# Shaping a minibinder for a siderophore-interacting protein

The target is a siderophore-interacting protein from Frondihabitans: MPREFVLLTPEMPGDAAFRSAADAIGVPIALHLDAGGLLARFSTPESDPLVTVLHPQRAPGPDEIARILPGVQPRPGTLEHVWWSDVVVPWGAAQQLAVRLAEAIASALGGTLVDLASPPMPPSTDPAP

The starting design is a three-helix minibinder of 63 residues: MLSWAERVRENEEAREIYREVRREARRRYARLVRRGEIRSSAEGFLLLRFLLIERILEYAERQ

Predicted structure:
Amino acid sequence: MPREFVLLTPEMPGDAAFRSAADAIGVPIALHLDAGGLLARFSTPESDPLVTVLHPQRAPGPDEIARILPGVQPRPGTLEHVWWSDVVVPWGAAQQLAVRLAEAIASALGGTLVDLASPPMPPSTDPAP
Amino acid sequence: MLSWAERVRENEEAREIYREVRREARRRYARLVRRGEIRSSAEGFLLLRFLLIERILEYAERQ
């Protein structure tokens, strides 16, 4: 099973952010739009694919995001999470590089990358307030 | 230059896959609601997300 992340962004992901992120990594990364444009696949000669970003969806409202992704804090009075893009990374030796790229994509878009196996805040055992 | 979303809108095959996935997600969501297995809109969004991931990746592997 591939490792899954969510990319939450104020702007729809596109070529400029993808190329900016790939350039920031410091190694050659190829970008290819596959499946008729329904996904963006990043690869290196050693890892094909390295990161796959699926076509963005309009994100649910802040209350739904908080229920789905505990630890993602919506900012009061702003909508920072307009677009939800699913990101998949294959398990393997290149995972650290893949995570760096996914984080660079989030940064280029002014967004947040959420690891579905390890949310930004650990799943809490604290009692509800 | 066309955005990612615009490229999909101009590709008939991609549009049909997207529509088909949304239609199937709605059917499954309605079924699960009738069975009492989904209680909130957040769970409905997760179902749609799961189906989209599955179908898009299957389509890409068939290319």
């Amino acid at each position: 099973m591939p490792r899954e992340f969510v990319l939450l962004t104020p702007e729809m992901p596109g070529d400029a952010a993808f190329r900016s992120a790939a350039d920031a990594i410091g190694v050659p990364i190829a970008l290819h739009l596959d499946a008729g444009g329904l996904l963006a696949r990043f690869s290196t000669p050693e890892s094909d694919p390295l990161v796959t970003v699926l076509h963005p969806q309009r994100a649910p409202g802040p209350d739904e995001i908080a229920r789905i992704l505990p630890g993602v804090q919506p900012r009061p009075g702003t909508l920072e999470h307009v677009w939800w893009s699913d990101v998949v990374v294959p398990w393997g030796a290149a995972q650290q590089l893949a995570v760096r790229l996914a984080e660079a994509i989030a940064s280029a878009l002014g967004g947040t990358l959420v690891d579905l196996a390890s949310p930004p805040m650990p799943p809490s055992t604290d009692p509800a307030p | 230059m066309l955005s990612w979303a615009e490229r999909v809108r101009e590709n008939e095959e991609a549009r049909e896959i997207y529509r088909e996935v949304r239609r199937e997600a709605r059917r499954r969501y309605a079924r699960l609601v009738r069975r009492g297995e989904i209680r909130s809109s957040a769970e409905g969004f997760l179902l749609l997300r799961f189906l989209l991931i599955e179908r898009i990746l299957e389509y890409a592997e068939r290319q």

The binder's first helix meets a largely hydrophobic patch around target F18, L33, L38 and H55, and its second helix also leans on L38. Its third runs past target L54 toward P60, I68 and W84, with the acidic E4 and D86 nearby.

All structures and binding effects here are computed predictions, not laboratory measurements. Each variant makes one or more swaps in the running best, initially the starting design.

## A to P at position 5

Problem: Binder A5, in the first helix, only grazes target M12 and H55. What does A to P at position 5 do?

Solution: The modelled interaction is essentially unchanged, so alanine stays. Proline rests against target M12, and is probably tolerated because it sits near the helix's start.

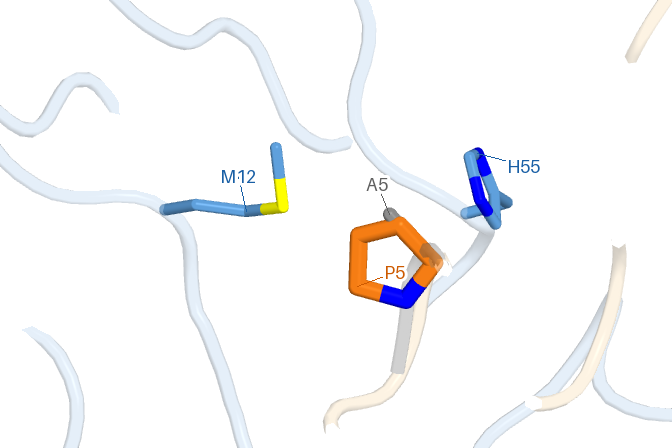
A to P at position 5, with the old side chain gray, the new one orange, and target M12 and H55 blue. Here and below, any dashes link polar atoms that lie close in one sampled model; the text counts only contacts that most of the models share.

## F to L at position 45, L to A at position 57

Problem: In the third helix, F45 lies against target P60 and W84, while L57 brushes target L39. What if they shrink to leucine and alanine, respectively?

Solution: The variant is a poorer predicted binder and is dropped. It has no reliable placement on the target. Lost hydrophobic surface is a plausible cause, though neither swap can be singled out.

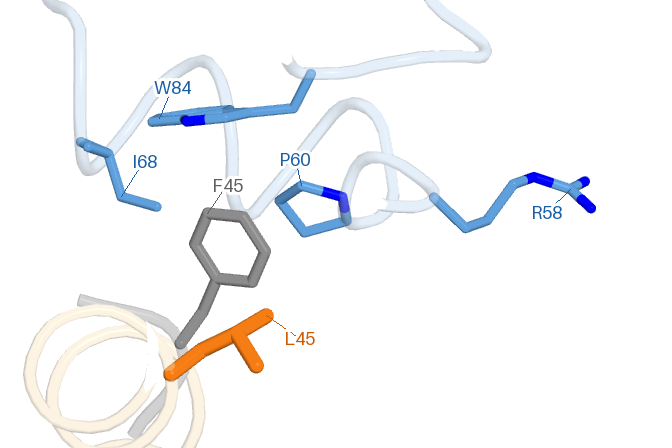
F to L at position 45, overlaid on the earlier design's pose, with target P60, I68 and W84.

## W to M at position 4

Problem: W4 in the first helix touches a broad patch including target P13, F18, L33 and H55, and hydrogen-bonds to the backbone of target G37. How does methionine fare there?

Solution: This variant is expected to be a much stronger binder and becomes the running best. M4 contacts target P13, F18, L39, H55 and P56, and its backbone hydrogen-bonds to that of P13. Binder M1, L2 and S3 now reach target A16, D15 and M12, respectively. A slim, flexible side chain may settle into this patch more easily than a rigid ring.

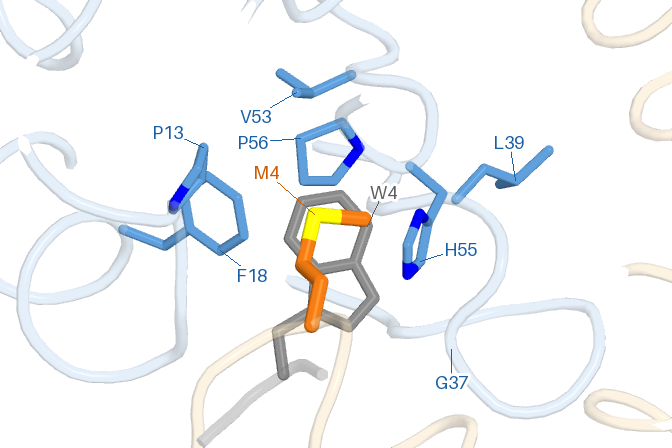
W to M at position 4, among target P13, F18, L39, H55 and P56.

## L to F at position 57

Problem: Binder L57 only skims target L39 and L54. Does the larger phenylalanine make a difference?

Solution: Predicted binding stays about level, and the swap is not kept. F57 nestles against target L39, L54 and V88, but the added contact brings no clear benefit in this design.

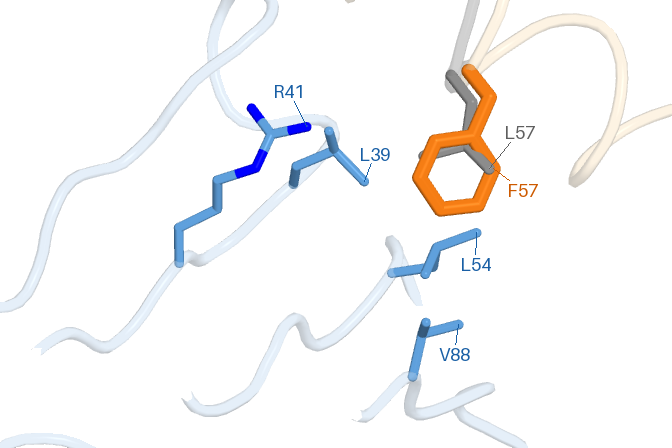
L to F at position 57, near target L39, L54 and V88.

## R to A at position 7, R to L at position 22

Problem: Binder R7 forms a salt bridge with target D15 and leans on L33, while R22 in the second helix hardly reaches target Q57. What happens with alanine at 7 and leucine at 22?

Solution: The modelled interaction is about as strong, and the running best stands. A7 grazes the target and L22 makes no lasting contact. Binder residues 1 to 3 lose contacts, while M4 gains target A40 and L54, and V8 a backbone hydrogen bond with target G36. These shifts may cancel out.

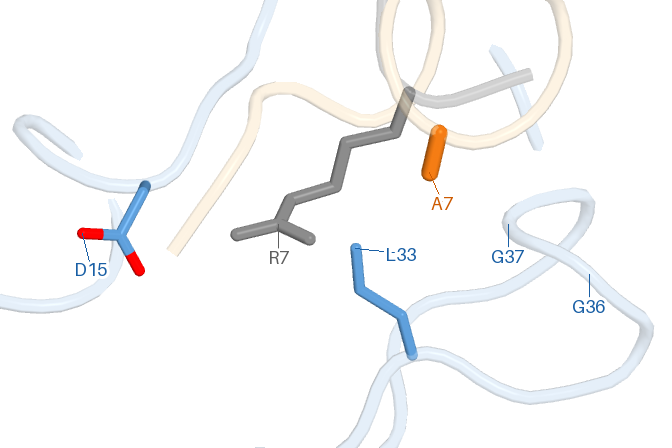
R to A at position 7, with target D15, L33, G36 and G37.

## A to L at position 14

Problem: A14 in the second helix sits against target G36 and L38. What comes of enlarging it to leucine?

Solution: The result is a far poorer predicted binder, with no dependable bound arrangement. The helix probably lies too close to this target loop to admit a bigger side chain.

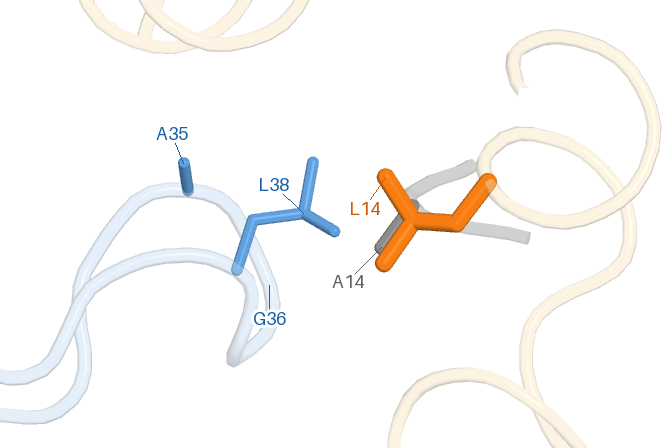
A to L at position 14, beside target A35, G36 and L38.

## L to P at position 47

Problem: L47, within the third helix, has no consistent contact with the target. Does a proline here matter?

Solution: The modelled interaction gets weaker. P47 makes no lasting contact either, although binder M1 picks up target R19. Proline lacks the backbone NH that helices use for hydrogen bonding, so it may distort the helix carrying F45 and R49.

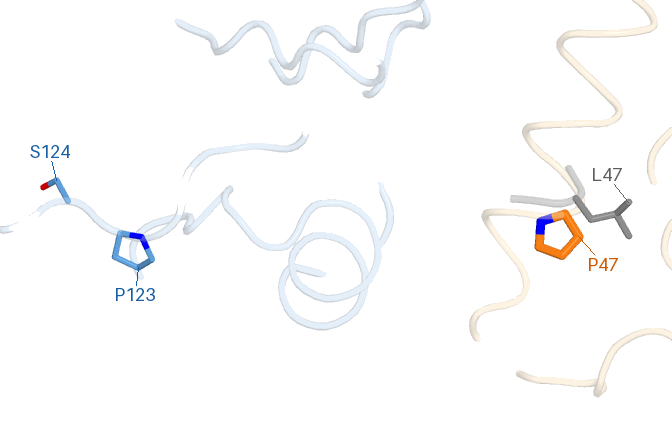
L to P at position 47, with target P123 and S124.

## F to W at position 45, F to R at position 50

Problem: Binder F45 covers target P60 and W84, while F50 has no regular partner. What do tryptophan at 45 and arginine at 50 bring?

Solution: The variant is a comparable predicted binder and is set aside. W45 adds target Q57 and I68, and R50 forms a salt bridge with target E4. The contacts look favorable and do not explain the flat result.

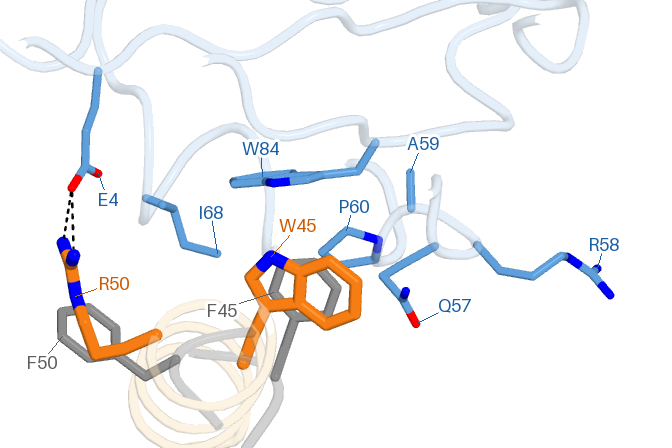
F to W at position 45 and F to R at position 50, with target E4, Q57, P60, I68 and W84.

## M to F at position 4, R to L at position 7

Problem: Binder M4 sits among target P13, F18 and H55, and R7 pairs with target D15 while touching L33. How do phenylalanine at 4 and leucine at 7 compare?

Solution: This variant is expected to be a much weaker binder. F4 stays in the patch but loses the backbone hydrogen bond to target P13, and L7 keeps target L33 without the salt bridge. Either swap could be responsible.

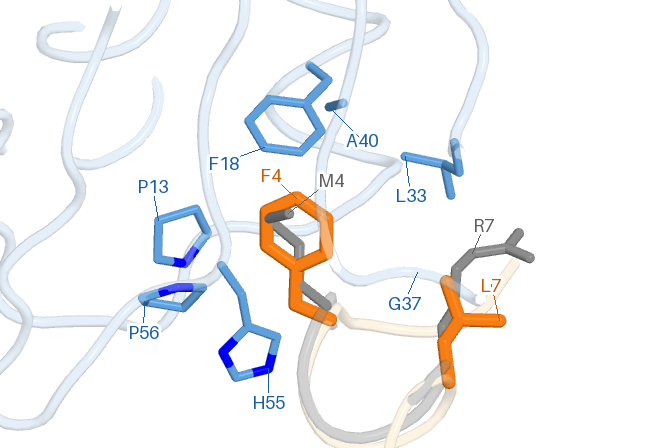
M to F at position 4 and R to L at position 7, with target P13, F18, L33 and H55.

## F to I at position 45, I to L at position 53

Problem: Binder F45 meets target P60 and W84, and I53 meets target L54 and D86. What follows from isoleucine at 45 and leucine at 53?

Solution: The modelled interaction gets much weaker, and the binder's placement becomes uncertain. Both swaps preserve hydrophobicity, which suggests that shape matters at one or both positions.

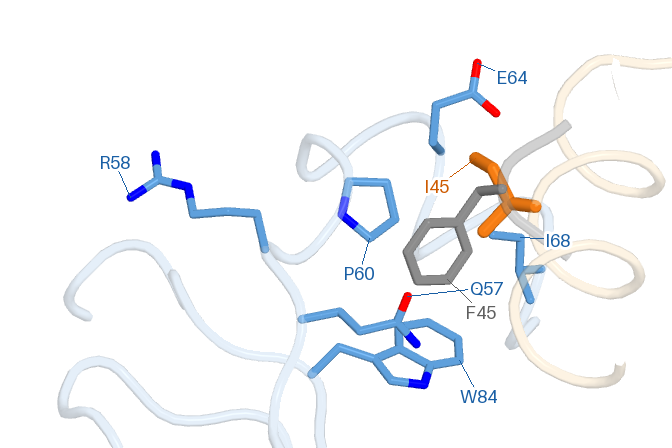
F to I at position 45, near target P60, I68 and W84.

## R to V at position 7, R to Y at position 49

Problem: Binder R7 pairs with target D15, while R49 forms salt bridges with target E4 and D86 and lies against W84. What if they become valine and tyrosine, respectively?

Solution: The variant is a far poorer predicted binder, with no trustworthy position on the target. Removing the positive charge between two acids is a likely cost, since R7 was replaced earlier without evident harm. Valine, a weak helix former, may also contribute.

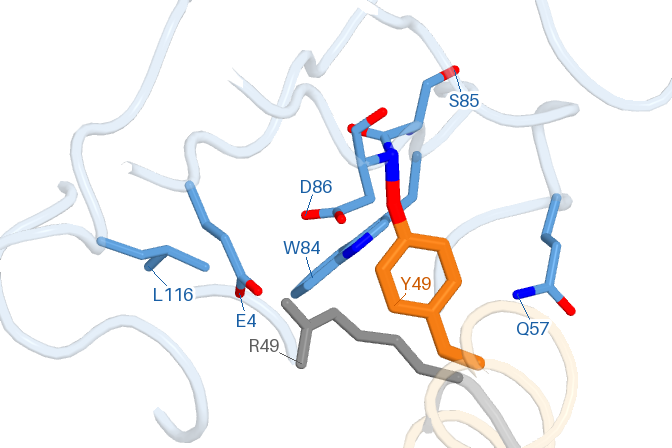
R to Y at position 49, with target E4, W84 and D86.

## Y to N at position 18

Problem: Y18 in the second helix rests on target L38 and H55. How does a small, polar asparagine do?

Solution: A weaker binder is expected. N18 keeps target L38 but loses H55, probably because it lacks the ring's reach.

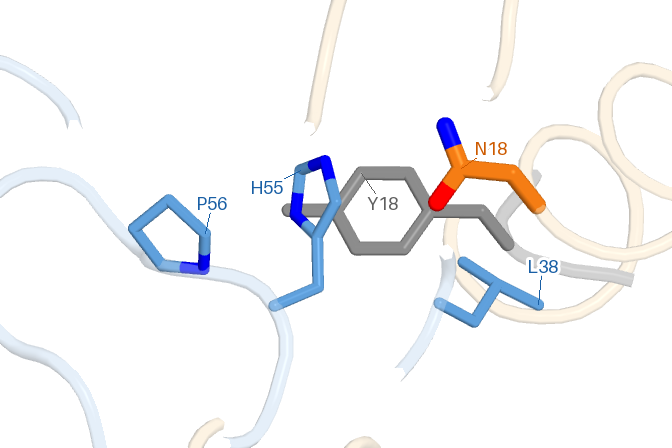
Y to N at position 18, beside target L38, H55 and P56.

## M to F at position 4

Problem: Binder M4 touches target P13, F18, L39, H55 and P56. What does phenylalanine do with R7 left in place?

Solution: On its own, the swap makes the modelled interaction much weaker. F4 gains target A40 and V53 but loses P13, including the backbone hydrogen bond. Both phenylalanine and tryptophan trail methionine, suggesting that rigid aromatics fit this patch less well.

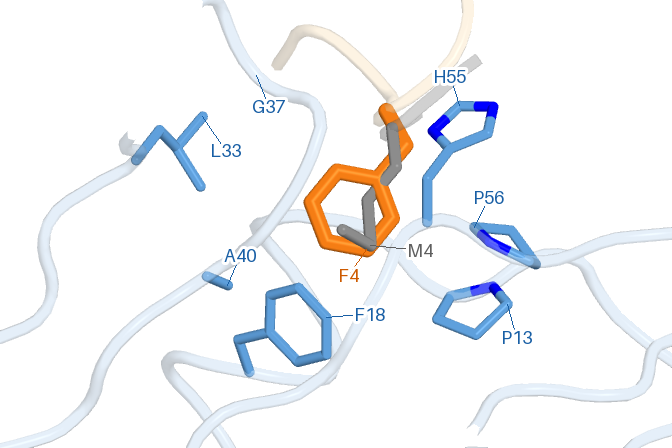
M to F at position 4, among target P13, F18, A40 and H55.

## F to W at position 45, L to Y at position 48

Problem: Binder F45 contacts target P60 and W84, and L48, a helical turn away, just brushes target Q57. What happens with tryptophan at 45 and tyrosine at 48?

Solution: The variant is a better predicted binder, and both swaps join the running best. W45 spans target Q57, P60, I68 and W84, while Y48 hydrogen-bonds to Q57. The first helix's contacts also shift: residues 1 to 3 lose earlier partners, and M1 and M4 gain target L33. The broader ring and the new hydrogen bond may both help, but neither swap is tested alone.

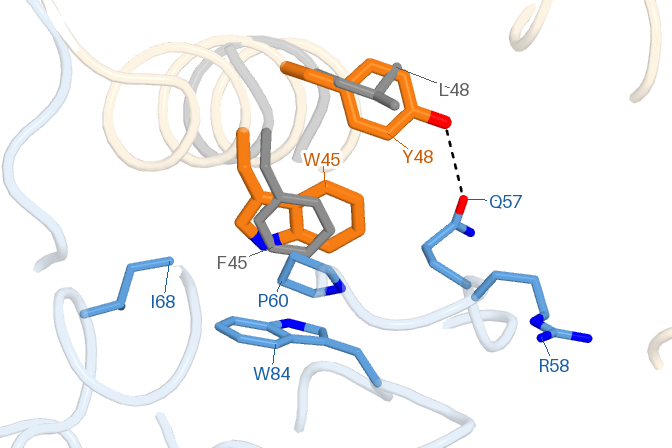
F to W at position 45 and L to Y at position 48, with target Q57, P60, I68 and W84.

## L to F at position 57, revisited

Problem: Binder L57 now makes only glancing contact with target L39. What does phenylalanine do in this setting?

Solution: The modelled interaction gets stronger, making this the running best. F57 reaches target L39, L54 and V88, plausibly filling out a hydrophobic patch, while binder M1 loses target D15 and V8 its backbone bond to target G36. The ring had the same partners when the swap was neutral, so those contacts alone do not explain the difference.

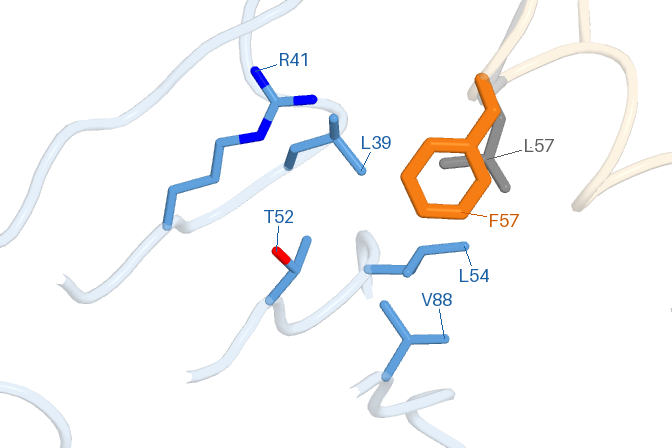
L to F at position 57, with target L39, R41, L54 and V88.

## R to A at position 7

Problem: In the running best, R7 lies along target L33 and G37, with no salt bridge to D15. Does trimming it to alanine matter?

Solution: Predicted binding hardly moves, and arginine stays. A7 only skims target L33, G36 and G37, and binder M4 loses G37. The long side chain appears dispensable.

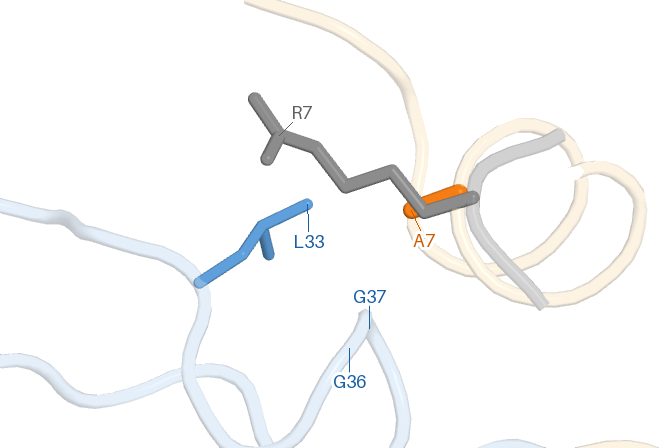
R to A at position 7, beside target L33, G36 and G37.

## V to T at position 8

Problem: V8 in the first helix is tucked against target G37, L38 and H55. What about threonine, similar in shape but carrying a hydroxyl?

Solution: The variant is expected to be a much weaker binder. T8 keeps target L38 and hydrogen-bonds to H55, but both it and M4 lose target G37. Binder N11 and Y18 gain target G36 and L38, respectively. The new bond probably fails to repay the cost of burying a polar group.

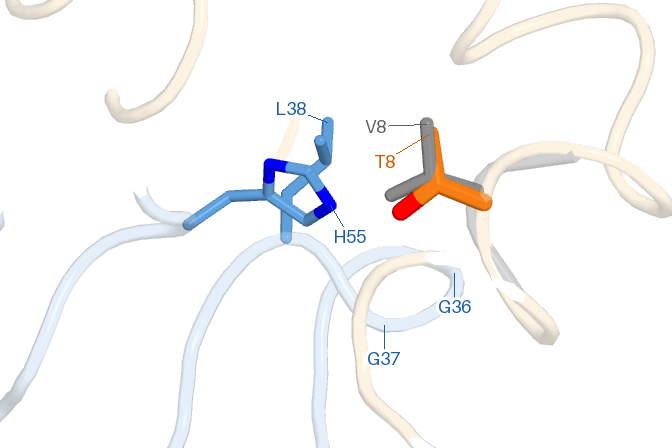
V to T at position 8, with target G37, L38 and H55.

## Y to N at position 18, revisited

Problem: Binder Y18 now hydrogen-bonds to target H55 and lies against both H55 and Q57. How does asparagine fare here?

Solution: It gives a poorer predicted binder. N18 hydrogen-bonds to target Q57, but H55 is released and binder W45 loses Q57. Both asparagine variants give up H55, which points to the value of that contact.

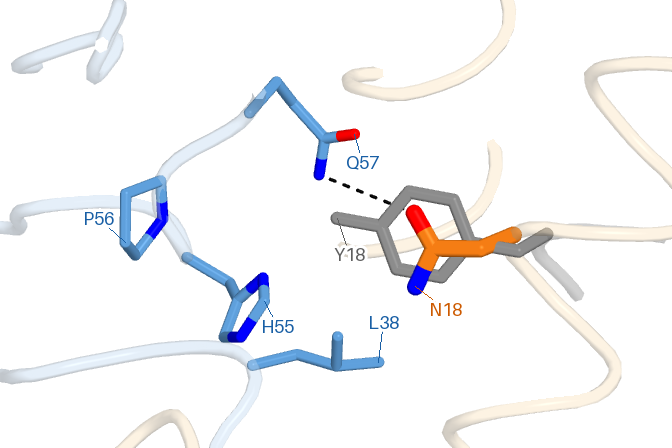
Y to N at position 18, near target L38, H55 and Q57.

## R to P at position 7

Problem: Binder R7 touches target L33 and G37. What is the effect of proline at this point in the first helix?

Solution: The modelled interaction gets much weaker. P7 keeps target L33, but it and M4 lose target G37, while binder Y18 gains target L38. Since alanine is tolerated, backbone distortion is a likelier cause than the missing arginine.

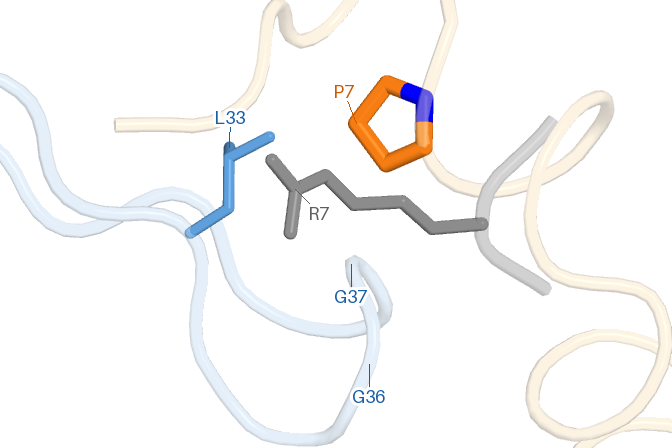
R to P at position 7, with target L33, G36 and G37.

## The resulting design

The overall best design is: MLSMAERVRENEEAREIYREVRREARRRYARLVRRGEIRSSAEGWLLYRFLLIERIFEYAERQ

It carries W to M at position 4, F to W at position 45, L to Y at position 48 and L to F at position 57. It is a far better predicted binder than the start, with a confidently modelled interface. Its second and third helices also contact the target's proline-rich tail, between P120 and P127.

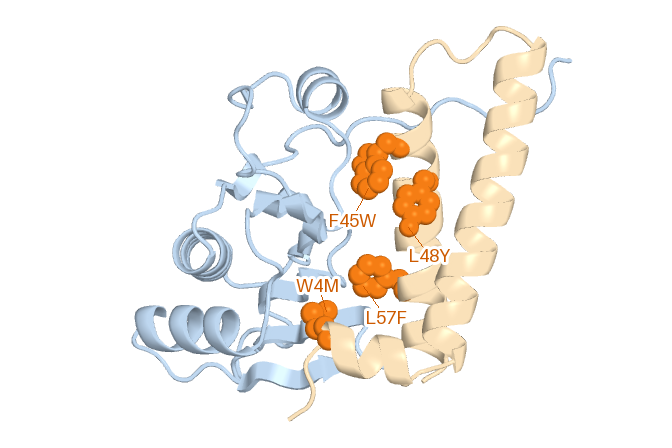
The final complex, with the target pale blue, the binder pale orange and side chains that differ from the start as orange spheres.

## What this target wants

Around target F18, L38 and H55, the predictions favor a close, mostly nonpolar fit: flexible methionine at binder position 4, valine at 8, small alanine at 14, and a tyrosine at 18 that can reach H55.

Along the third helix, they favor tryptophan at 45 over target P60 and W84, together with tyrosine at 48 bonding to target Q57. With those present, phenylalanine at 57 suits target L39, L54 and V88. Arginine at 49, facing target E4 and D86, and isoleucine at 53 look worth keeping, although each was changed only alongside another swap.

The predictions disfavor aromatics at 4, a polar group at 8, bulk at 14, a short side chain at 18, and proline within the helices at 7 or 47. Extra contacts alone do not guarantee a better predicted binder, and a neutral swap can deserve another try once the design around it has changed.